Side-chain swaps in a minibinder against a cyclic nucleotide-binding domain protein

The surface covered by the binder was a largely hydrophobic patch with a polar rim, formed by helices and strands of a cyclic nucleotide-binding domain protein from Bacillota. All structures and binding effects described here were computed, and none was measured experimentally.

Target sequence: MDSTFKQYKKNEIIYHMEDIPQAIGIVKEGSVVIETVDFLGNVSLLSHIGFNQMFAESYALTKTPMYVYVRAVEDCTIQFLDVQALEKSPELKDQMIQILSNKNKMLSQHIFHISNKTIRNKVLSYLSFMKLETQNSTFKIPFDRQQMADYLNVERSALSKELSKMKSEGLIDYHKNTFTVYSI

Starting sequence of the 66-residue minibinder: PTAEEIIREALKGDQEKIDLMLSFAEKFKKKFPDIEDELYKDVVSVLISAVNGGYSSGIKEFIASN

Co-folded model of the target and the binder:
């Protein structure tokens, strides 16, 4: 894969919806978010991508149009790894897709979390998934409280109230972005 | 730089992730011994970013299967 480095200013769009990426992006400075817009124009945060994390790999590897935006949330430097070399080795490309398929499972899990009817069930669905993914009952999530609310598609104040209630009921404990899930 | 040097520099401060990626790199090269060196390093770089994103289960499965 050929690579280049590009710099982006806060709020610049790196990949637009319907782009077919030719390269996997890796964050080298700053951070980006993955966002989508529904048919009513509402913006939803799907993921936050920080230092040495990648984005658009599934779209680039499969040559599919983006259904999301990638936006810089601060000044950032992105390394782009062109996937053209993988097209010359189908066995290598297939192995890379197989190795990276678990990230696609996390995106599918996001849809499952937000489909729950109550804030409590959205939170429990997400935290239970994180418990399984980290193999630990105590873990850090990659979100501050506002980002967590955006990820779960709920109001921040309602999320904060529900988290406090769940803590008082002994279902969870938390401090900042560190959560503990108790067996019920 | 070598793939090992890339791994150690990118993940310095986290020996568990370094050990995981070194094991991956060895087995990946064994499975694809004719891989061009620059492509091999690019694969390593992509998977370092997966590990930093918390997405290591596919890497662990590859190691376990090879």
């Amino acid at each position: 894969m050929d690579s280049t480095f590009k710099q982006y200013k806060k709020n610049e769009i790196i990949y637009h919806m319907e782009d077919i990426p030719q390269a996997i992006g890796i964050v080298k400075e700053g951070s980006v978010v993955i966002e989508t817009v529904d048919f009513l124009g509402n913006v939803s945060l799907l993921s936050h991508i920080g230092f040495n994390q990648m984005f658009a790999e599934s779209y680039a590897l499969t040559k599919t149009p983006m259904y999301v935006y990638v936006r810089a949330v601060e000044d950032c430097t992105i390394q782009f790894l062109d996937v053209q070399a993988l097209e010359k080795s189908p066995e290598l490309k297939d192995q890379m897709i197989q190795i990276l398929s678990n990230k696609n499972k996390m995106l599918s899990q996001h849809i499952f979390h937000i489909s729950n009817k109550t804030i409590r069930n959205k939170v429990l669905s997400y935290l239970s998934f994180m418990k399984l993914e980290t193999q630990n009952s105590t873990f850090k999530i990659p979100f501050d409280r506002q980002q967590m609310a955006d990820y779960l598609n709920v109001e921040r104040s309602a999320l904060s109230k529900e988290l406090s209630k769940m803590k008082s009921e002994g279902l969870i404990d938390y401090h900042k972005n560190t959560f503990t899930v108790y067996s019920i | 730089p070598t793939a090992e040097e890339i791994i150690r520099e990118a993940l310095k401060g986290d020996q568990e992730k370094i050990d995981l990626m070194l094991s991956f790199a060895e087995k990946f090269k064994k499975k694809f011994p004719d891989i061009e060196d620059e492509l091999y390093k690019d694969v390593v770089s992509v998977l370092i970013s997966a590990v930093n994103g918390g997405y290591s289960s596919g890497i662990k499965e590859f190691i376990a299967s090879n």

In the starting model, the binder's third helix lay across target Ile24, Ile26, Met54, Leu92, Met96, Ile99 and Leu100, with support from the second and fourth helices and the connecting loops. Each trial applied several swaps to the best design so far, termed the incumbent.

Trial 1 introduced Phe28Leu/Ser45Ile. In the binder's second helix, Phe28 had rested on target Leu92, while Ser45, in the third, had only grazed target Ile26 and Leu81. The change seemed to help predicted binding greatly, and the variant became the incumbent. Ile45 settled against target Leu81, Leu28 scarcely reached Leu92, and binder Leu47 lost contact with target Met96. A larger nonpolar side chain at position 45 plausibly suited the hydrophobic strand surface better than a hydroxyl, although neither swap was tested alone.

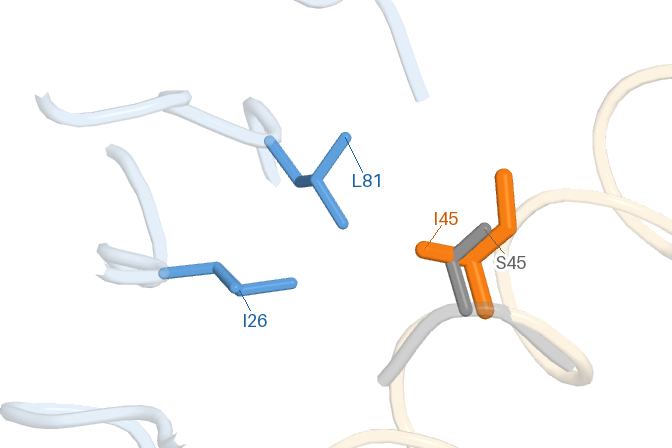
Ser45Ile is shown beside target Ile26 and Leu81, with the old side chain gray, the new one orange and target residues blue. In every panel, a dashed line is a polar contact in that particular model; the text counts only contacts that most of the models share.

Trial 2 tested Lys31Ser/Val43Ser. Lys31, in the second helix, had hydrogen-bonded to target Gln95, and Val43, in the third, had contacted target Leu92 and Met96. Set against the incumbent, the variant was far inferior in predicted binding. It could not be placed reliably on the target. Serine was probably too short to replace the lysine, too polar to replace the valine, or both.

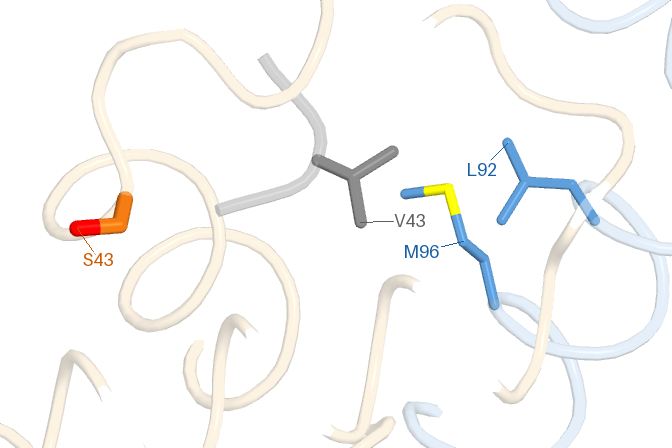
Val43Ser is overlaid on the incumbent's pose, with target Leu92 and Met96.

In trial 3, the change made to the binder was Leu39Met/Glu61Phe. Leu39, in the third helix, had lain against target Leu86 and Leu92, whereas Glu61, in the fourth, had no persistent target contact. The computed outcome was a steep decline in binding, with no well-defined complex. Flexible methionine may have fitted less snugly than leucine, or the phenylalanine may have disturbed the binder's own structure.

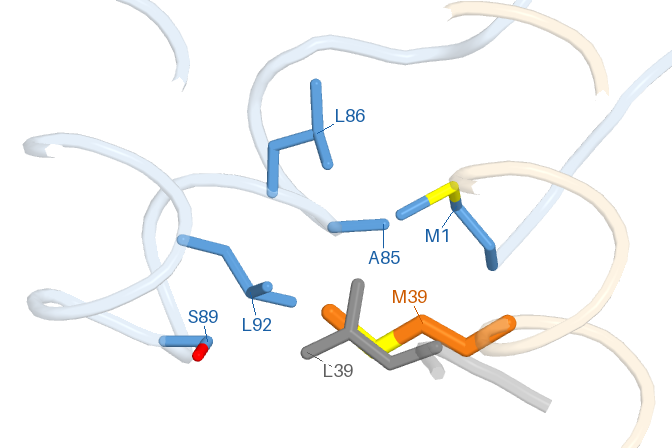
Leu39Met is shown among target Met1, Ala85, Leu86, Ser89 and Leu92.

Trial 4 combined Leu47Ile/Phe62Asn. Both original residues had touched target Ile99, Leu47 from the third helix and Phe62 from the fourth, and the ring also met target Gln95. With these swaps in place, the target was predicted to be engaged far less well than by the incumbent. The binder's position became uncertain. Asparagine removed a broad nonpolar face and isoleucine moved a branch closer to the backbone, either of which could have loosened the packing around Ile99.

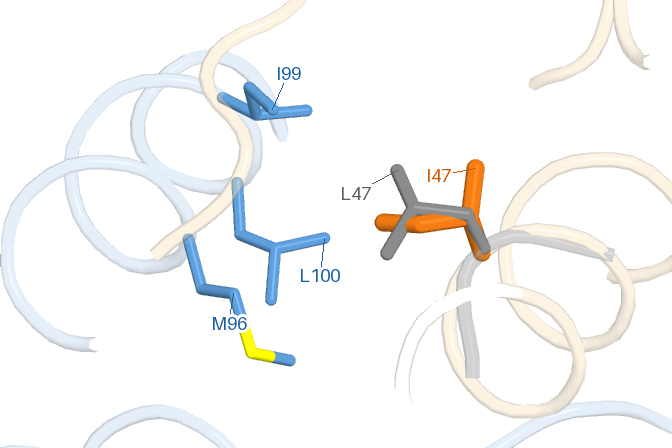
Leu47Ile is superimposed on the incumbent's pose near target Met96, Ile99 and Leu100.

Trial 5 placed Gly54Gln/Tyr55Asn in the loop after the third helix. Gly54 had made no lasting target contact, and Tyr55 had leaned on target Lys103 and Met106. As a result of the swaps, predicted affinity decreased sharply. No dependable bound arrangement emerged. Glycine permits backbone angles that other residues disfavor, so its replacement may have distorted the loop, although the two effects were not separated.

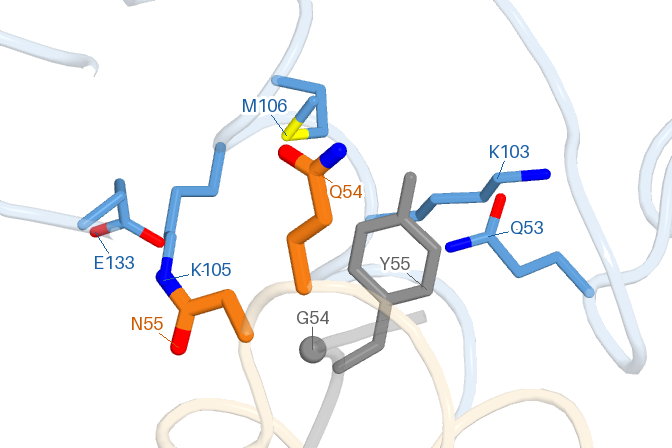
Gly54Gln/Tyr55Asn is laid onto the incumbent's pose, with target Gln53, Lys103 and Met106.

Trial 6 introduced Phe32Glu/Asp42Leu/Ser49Tyr. Phe32, in the loop after the second helix, had covered target Glu91, Leu92 and Gln95. In the third helix, Asp42 had hydrogen-bonded to the backbone of target Met1, and Ser49 had sat against target Ile26, Gln53 and Met54. The change seemed to hurt modelled binding severely, leaving no trustworthy contacts to inspect. Likely liabilities were a negative charge beside Glu91 and a bulky ring in the space of a serine.

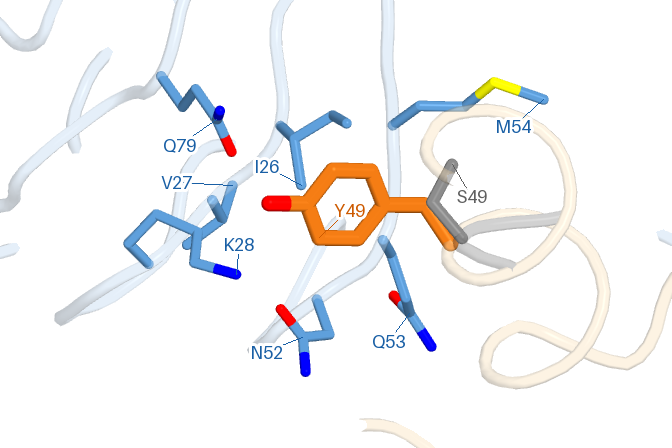
Ser49Tyr is overlaid on the incumbent's pose beside target Ile26, Asn52, Gln53 and Met54.

Trial 7 tested Asp42Leu/Val46Leu in the third helix. Asp42 had bonded to target Met1, and Val46 had nestled among target Ile24, Met54 and Met96. Compared with the incumbent, the variant was inferior in predicted binding. Both leucines reached target Leu81, but Leu42 gave up Met1 and Leu46 gave up Met54. Binder Glu38 took over the hydrogen bond to Met1, and binder Leu47 and Ser49 gained contacts, while those with target Asn102 and Met106 were lost. This spread of changes suggested that added bulk had shifted the binder's seating.

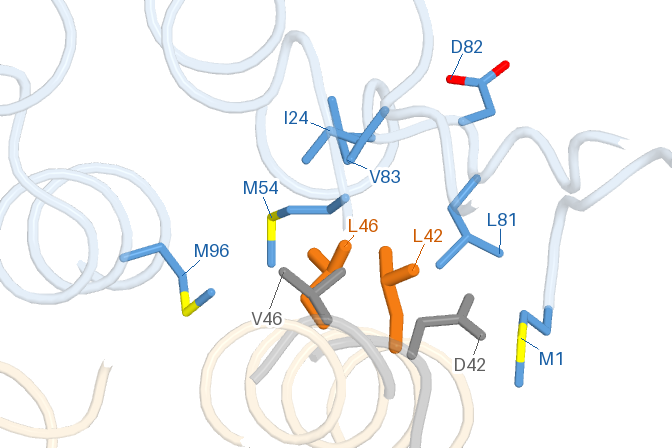
Asp42Leu/Val46Leu is shown with target Met1, Ile24, Met54, Leu81 and Met96.

In trial 8, the binder received Tyr55Ser/Gly58Ala. Tyr55 had contacted target Lys103 and Met106, and Gly58, in the fourth helix, had brushed target Ile99 and Asn102. The predicted outcome was a large decline in binding. Ser55 hydrogen-bonded to Asn102, Ala58 met Ile99 and binder Val46 reached target Leu100, while binder Phe32 lost target Gln95. These contacts did not readily explain so large a loss.

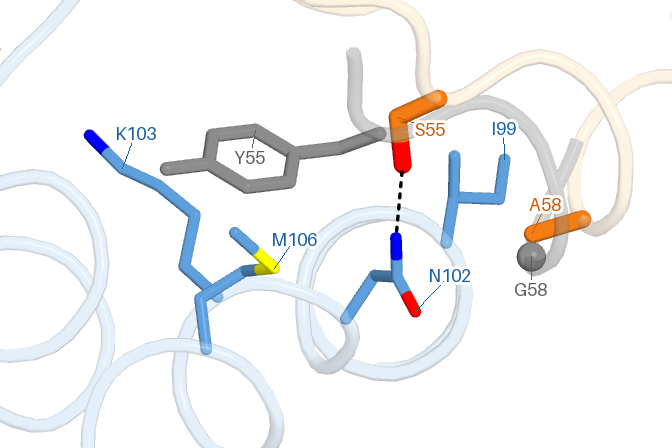
Tyr55Ser/Gly58Ala is shown near target Ile99, Asn102, Lys103 and Met106.

Trial 9 combined Ala3Val/Ser49Ala/Tyr55Asn. Ala3, in the first helix, had no regular target partner, Ser49 had adjoined target Ile26, Gln53 and Met54, and Tyr55 had rested on target Lys103 and Met106. With these swaps in place, the target was predicted to be engaged better, and all three were carried forward. Val3 stayed out of the interface, Ala49 kept the serine's partners, Asn55 only skimmed target Leu100 and Asn102, and binder Leu39 gained target Met1. Alanine, being small, nonpolar and helix-favoring, may have suited position 49, although its effect was not isolated. The tolerance of Asn55 here also pointed to Gly54Gln as the likelier problem in trial 5.

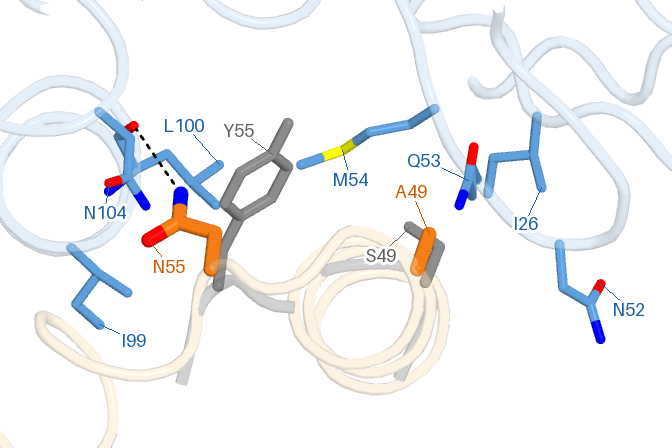
Ser49Ala/Tyr55Asn is shown with target Ile26, Gln53, Met54 and Leu100.

Trial 10 introduced Leu47Met/Asn55Tyr. Leu47 had contacted target Ile99, and Asn55 had lightly touched target Leu100 and Asn102. As a result of the swaps, predicted affinity increased, and this variant became the incumbent. Met47 spanned target Met96, Ile99 and Leu100, whereas the restored Tyr55 held no stable target contact. The longer, flexible methionine probably filled this hydrophobic site more completely, though an indirect contribution from the tyrosine remained possible.

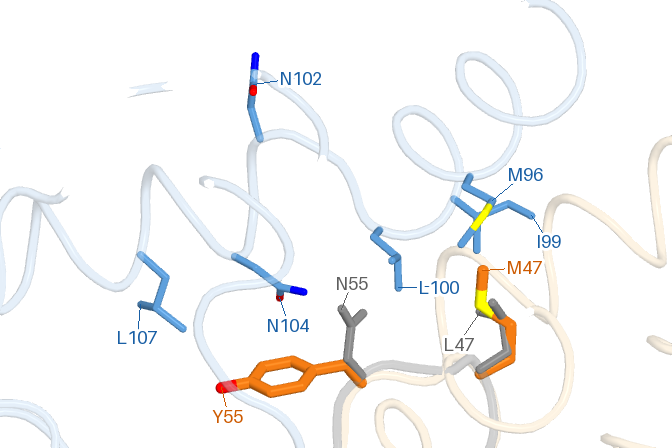
Leu47Met/Asn55Tyr is shown beside target Met96, Ile99, Leu100 and Asn102.

Trial 11 tested Ile35Thr/Gly53Ala/Phe62Glu. Loop residue Ile35 had lain on target Leu92, Gly53 at the end of the third helix had just reached target Gln53, and Phe62 had covered target Gln95 and Ile99. The change seemed to hurt computed binding greatly. No reliable complex was obtained, perhaps because two hydrophobic contacts had been handed to polar or charged residues. Loss of the glycine might also have strained the helix end.

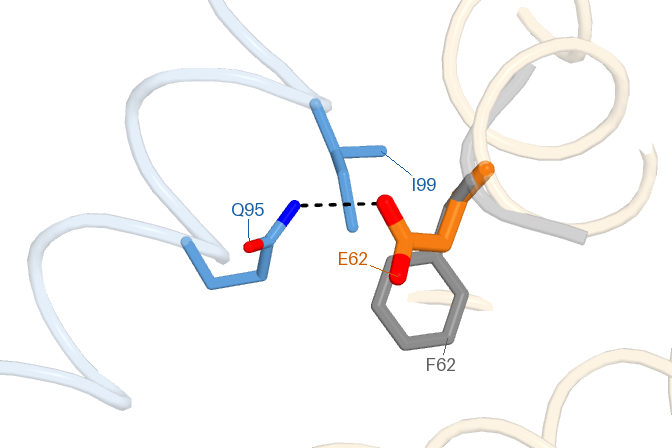
Phe62Glu is shown with target Gln95 and Ile99.

Trial 12 applied Phe32Tyr/Phe62Ile to two rings that had flanked target Gln95, with Phe32 also touching target Glu91 and Leu92, and Phe62 target Ile99. Set against the incumbent, the variant was far inferior in modelled binding. Its placement was unresolved. The added hydroxyl may have been poorly accommodated, or isoleucine, though nonpolar, may have lacked the reach and flat face of phenylalanine.

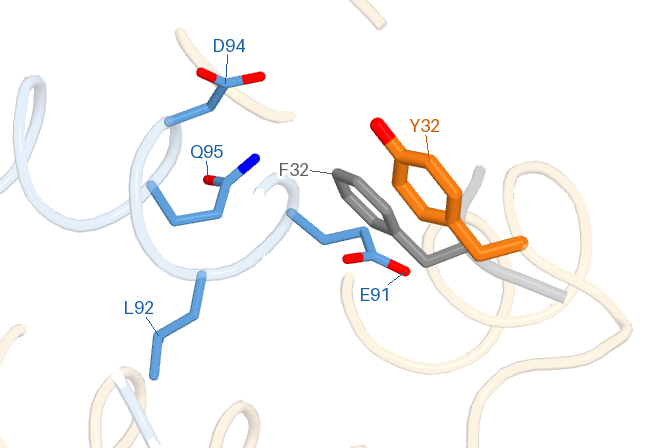
Phe32Tyr is shown near target Glu91, Leu92, Asp94 and Gln95.

In trial 13, the change was Ile35Trp/Met47Val. Ile35 had contacted target Leu92, and Met47 had bridged target Met96, Ile99 and Leu100. The outcome was a steep decline in expected binding, without a convincing bound structure. Both replacements were hydrophobic, suggesting a problem of shape: tryptophan may have been too large, or valine too short.

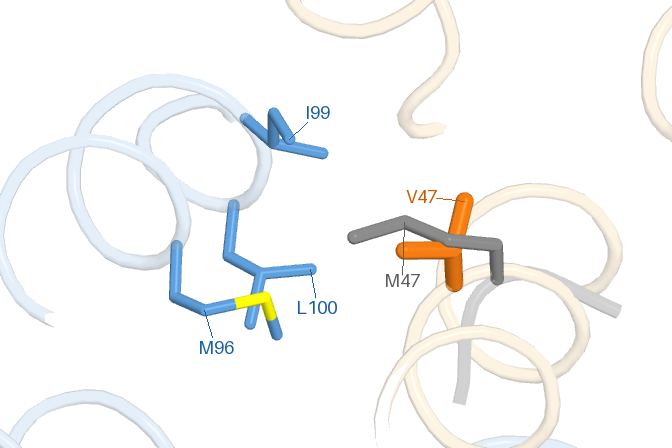
Met47Val is shown with target Met96, Ile99 and Leu100.

Trial 14 combined Lys31Arg/Phe32Val. Lys31 had donated a hydrogen bond to target Gln95, and Phe32 had lain across target Glu91, Leu92 and Gln95. With the pair in place, predicted engagement was far worse than the incumbent's. The model settled on no clear orientation. Arginine preserved charge and hydrogen-bonding capacity, making the lost ring the likelier cause, although this was not tested separately.

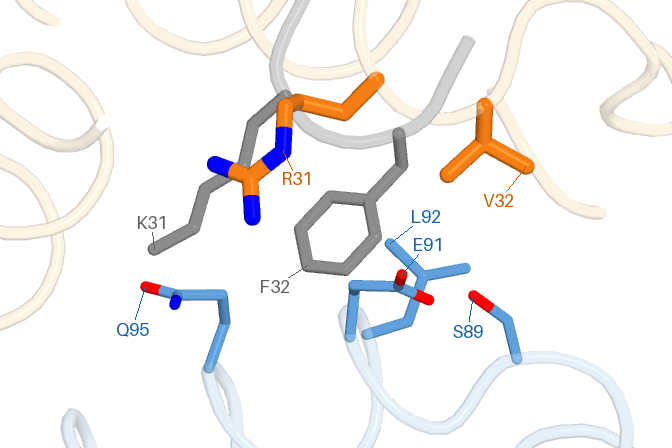
Lys31Arg/Phe32Val is shown beside target Ser89, Glu91, Leu92 and Gln95.

Trial 15 placed Val46Asn/Met47Val/Ala49His in the third helix. On the target, Val46 had touched Ile24, Met54 and Met96, binder Met47 had covered Met96, Ile99 and Leu100, and binder Ala49 had met Ile26, Gln53 and Met54. As a result of the swaps, computed affinity fell greatly. No contacts could be assigned with confidence. A buried amide, a shortened hydrophobic side chain and a crowded histidine were all plausible causes.

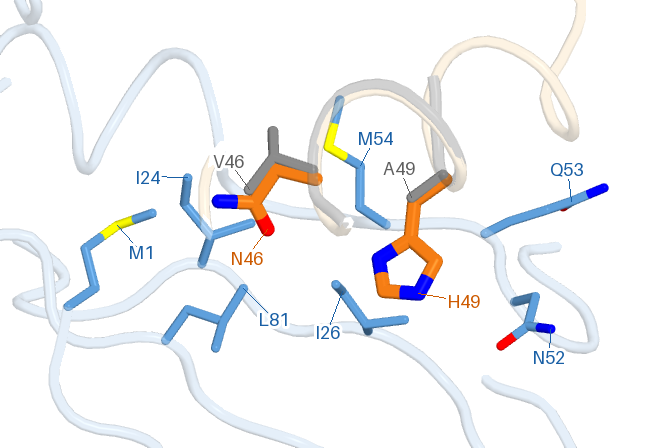
Val46Asn/Ala49His is laid onto the incumbent's pose near target Ile24, Ile26, Gln53 and Met54.

Trial 16 introduced Val46Trp/Ala50Gln/Tyr55Leu. Val46 had sat among target Ile24, Met54 and Met96, Ala50, one helical turn on, had grazed target Met54 and Leu100, and Tyr55 had lacked a consistent partner. The change seemed to hurt predicted binding severely, and the binding geometry was left in doubt. Larger residues at positions 46 and 50 may have held the helix off the target.

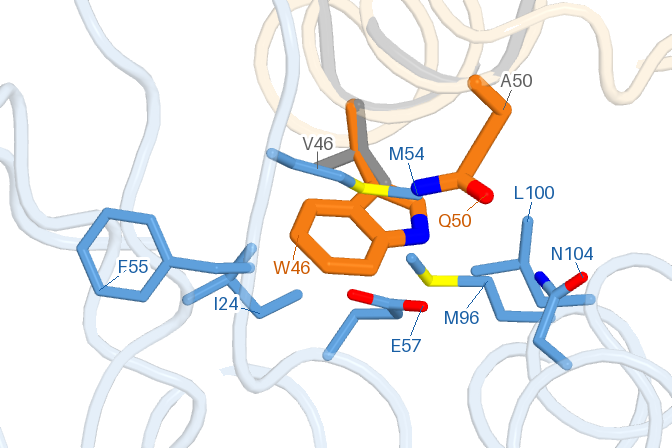
Val46Trp/Ala50Gln is overlaid on the incumbent's pose, with target Ile24, Met54, Met96 and Leu100.

Trial 17 tested Lys31Tyr/Val46Phe. Lys31 had bonded to target Gln95, and Val46 had fitted between target Ile24, Met54 and Met96. Compared with the incumbent, the variant was far inferior in predicted binding. It adopted no credible position on the target. Crowding at position 46 would agree with the leucine and tryptophan variants, although losing the lysine could also have mattered.

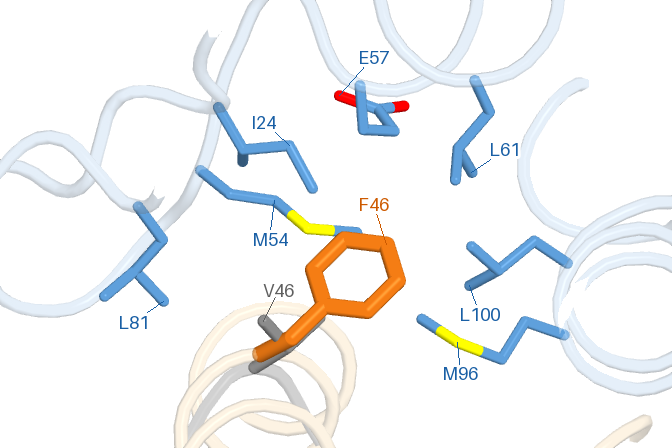
Val46Phe is superimposed on the incumbent's pose among target Ile24, Met54, Leu81 and Met96.

The best design overall came from trial 10 and differed from the start by Ala3Val/Phe28Leu/Ser45Ile/Leu47Met/Ser49Ala. It was predicted to bind far better than the starting design, with a confidently modelled interface.

Final sequence: PTVEEIIREALKGDQEKIDLMLSFAEKLKKKFPDIEDELYKDVVIVMIAAVNGGYSSGIKEFIASN

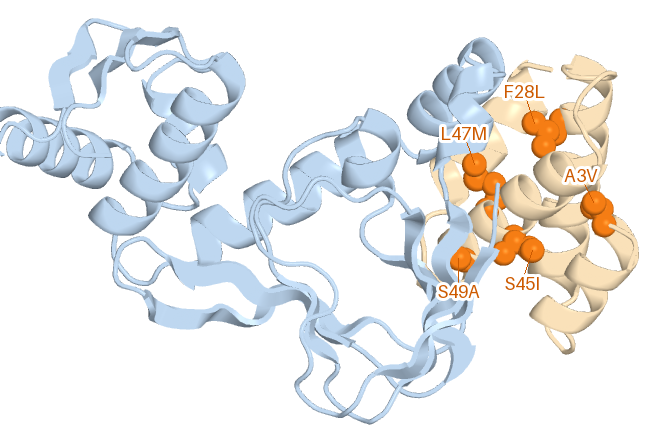
The final complex is shown with the target pale blue, the binder pale orange and side chains that differ from the start as orange spheres.

The predictions favored a closely fitted nonpolar face on the binder's third helix: Leu39 and Val43 against target Leu92, compact Val46 among target Ile24, Met54 and Met96, long Met47 across target Met96, Ile99 and Leu100, and small Ala49 beside target Ile26. Binder Leu28 and Ile45 were favored as a pair, although neither was a main contact in the final model. Around this core, binder Phe24, Phe32, Ile35 and Phe62 covered the target helix bearing Leu92, Gln95 and Ile99. At the rim, binder Lys31 hydrogen-bonded to target Gln95, binder Asp42 to target Met1, and binder Asn52 to target Asn52 and Gln53.

Because swaps were always combined, preferences at single positions remained inferences. Within that limit, the predictions favored keeping Phe32, Phe62 and the glycines at binder positions 53, 54 and 58. They argued against polar residues in the hydrophobic core, beta-branched residues at position 47, and added bulk at positions 46, 49 and 50.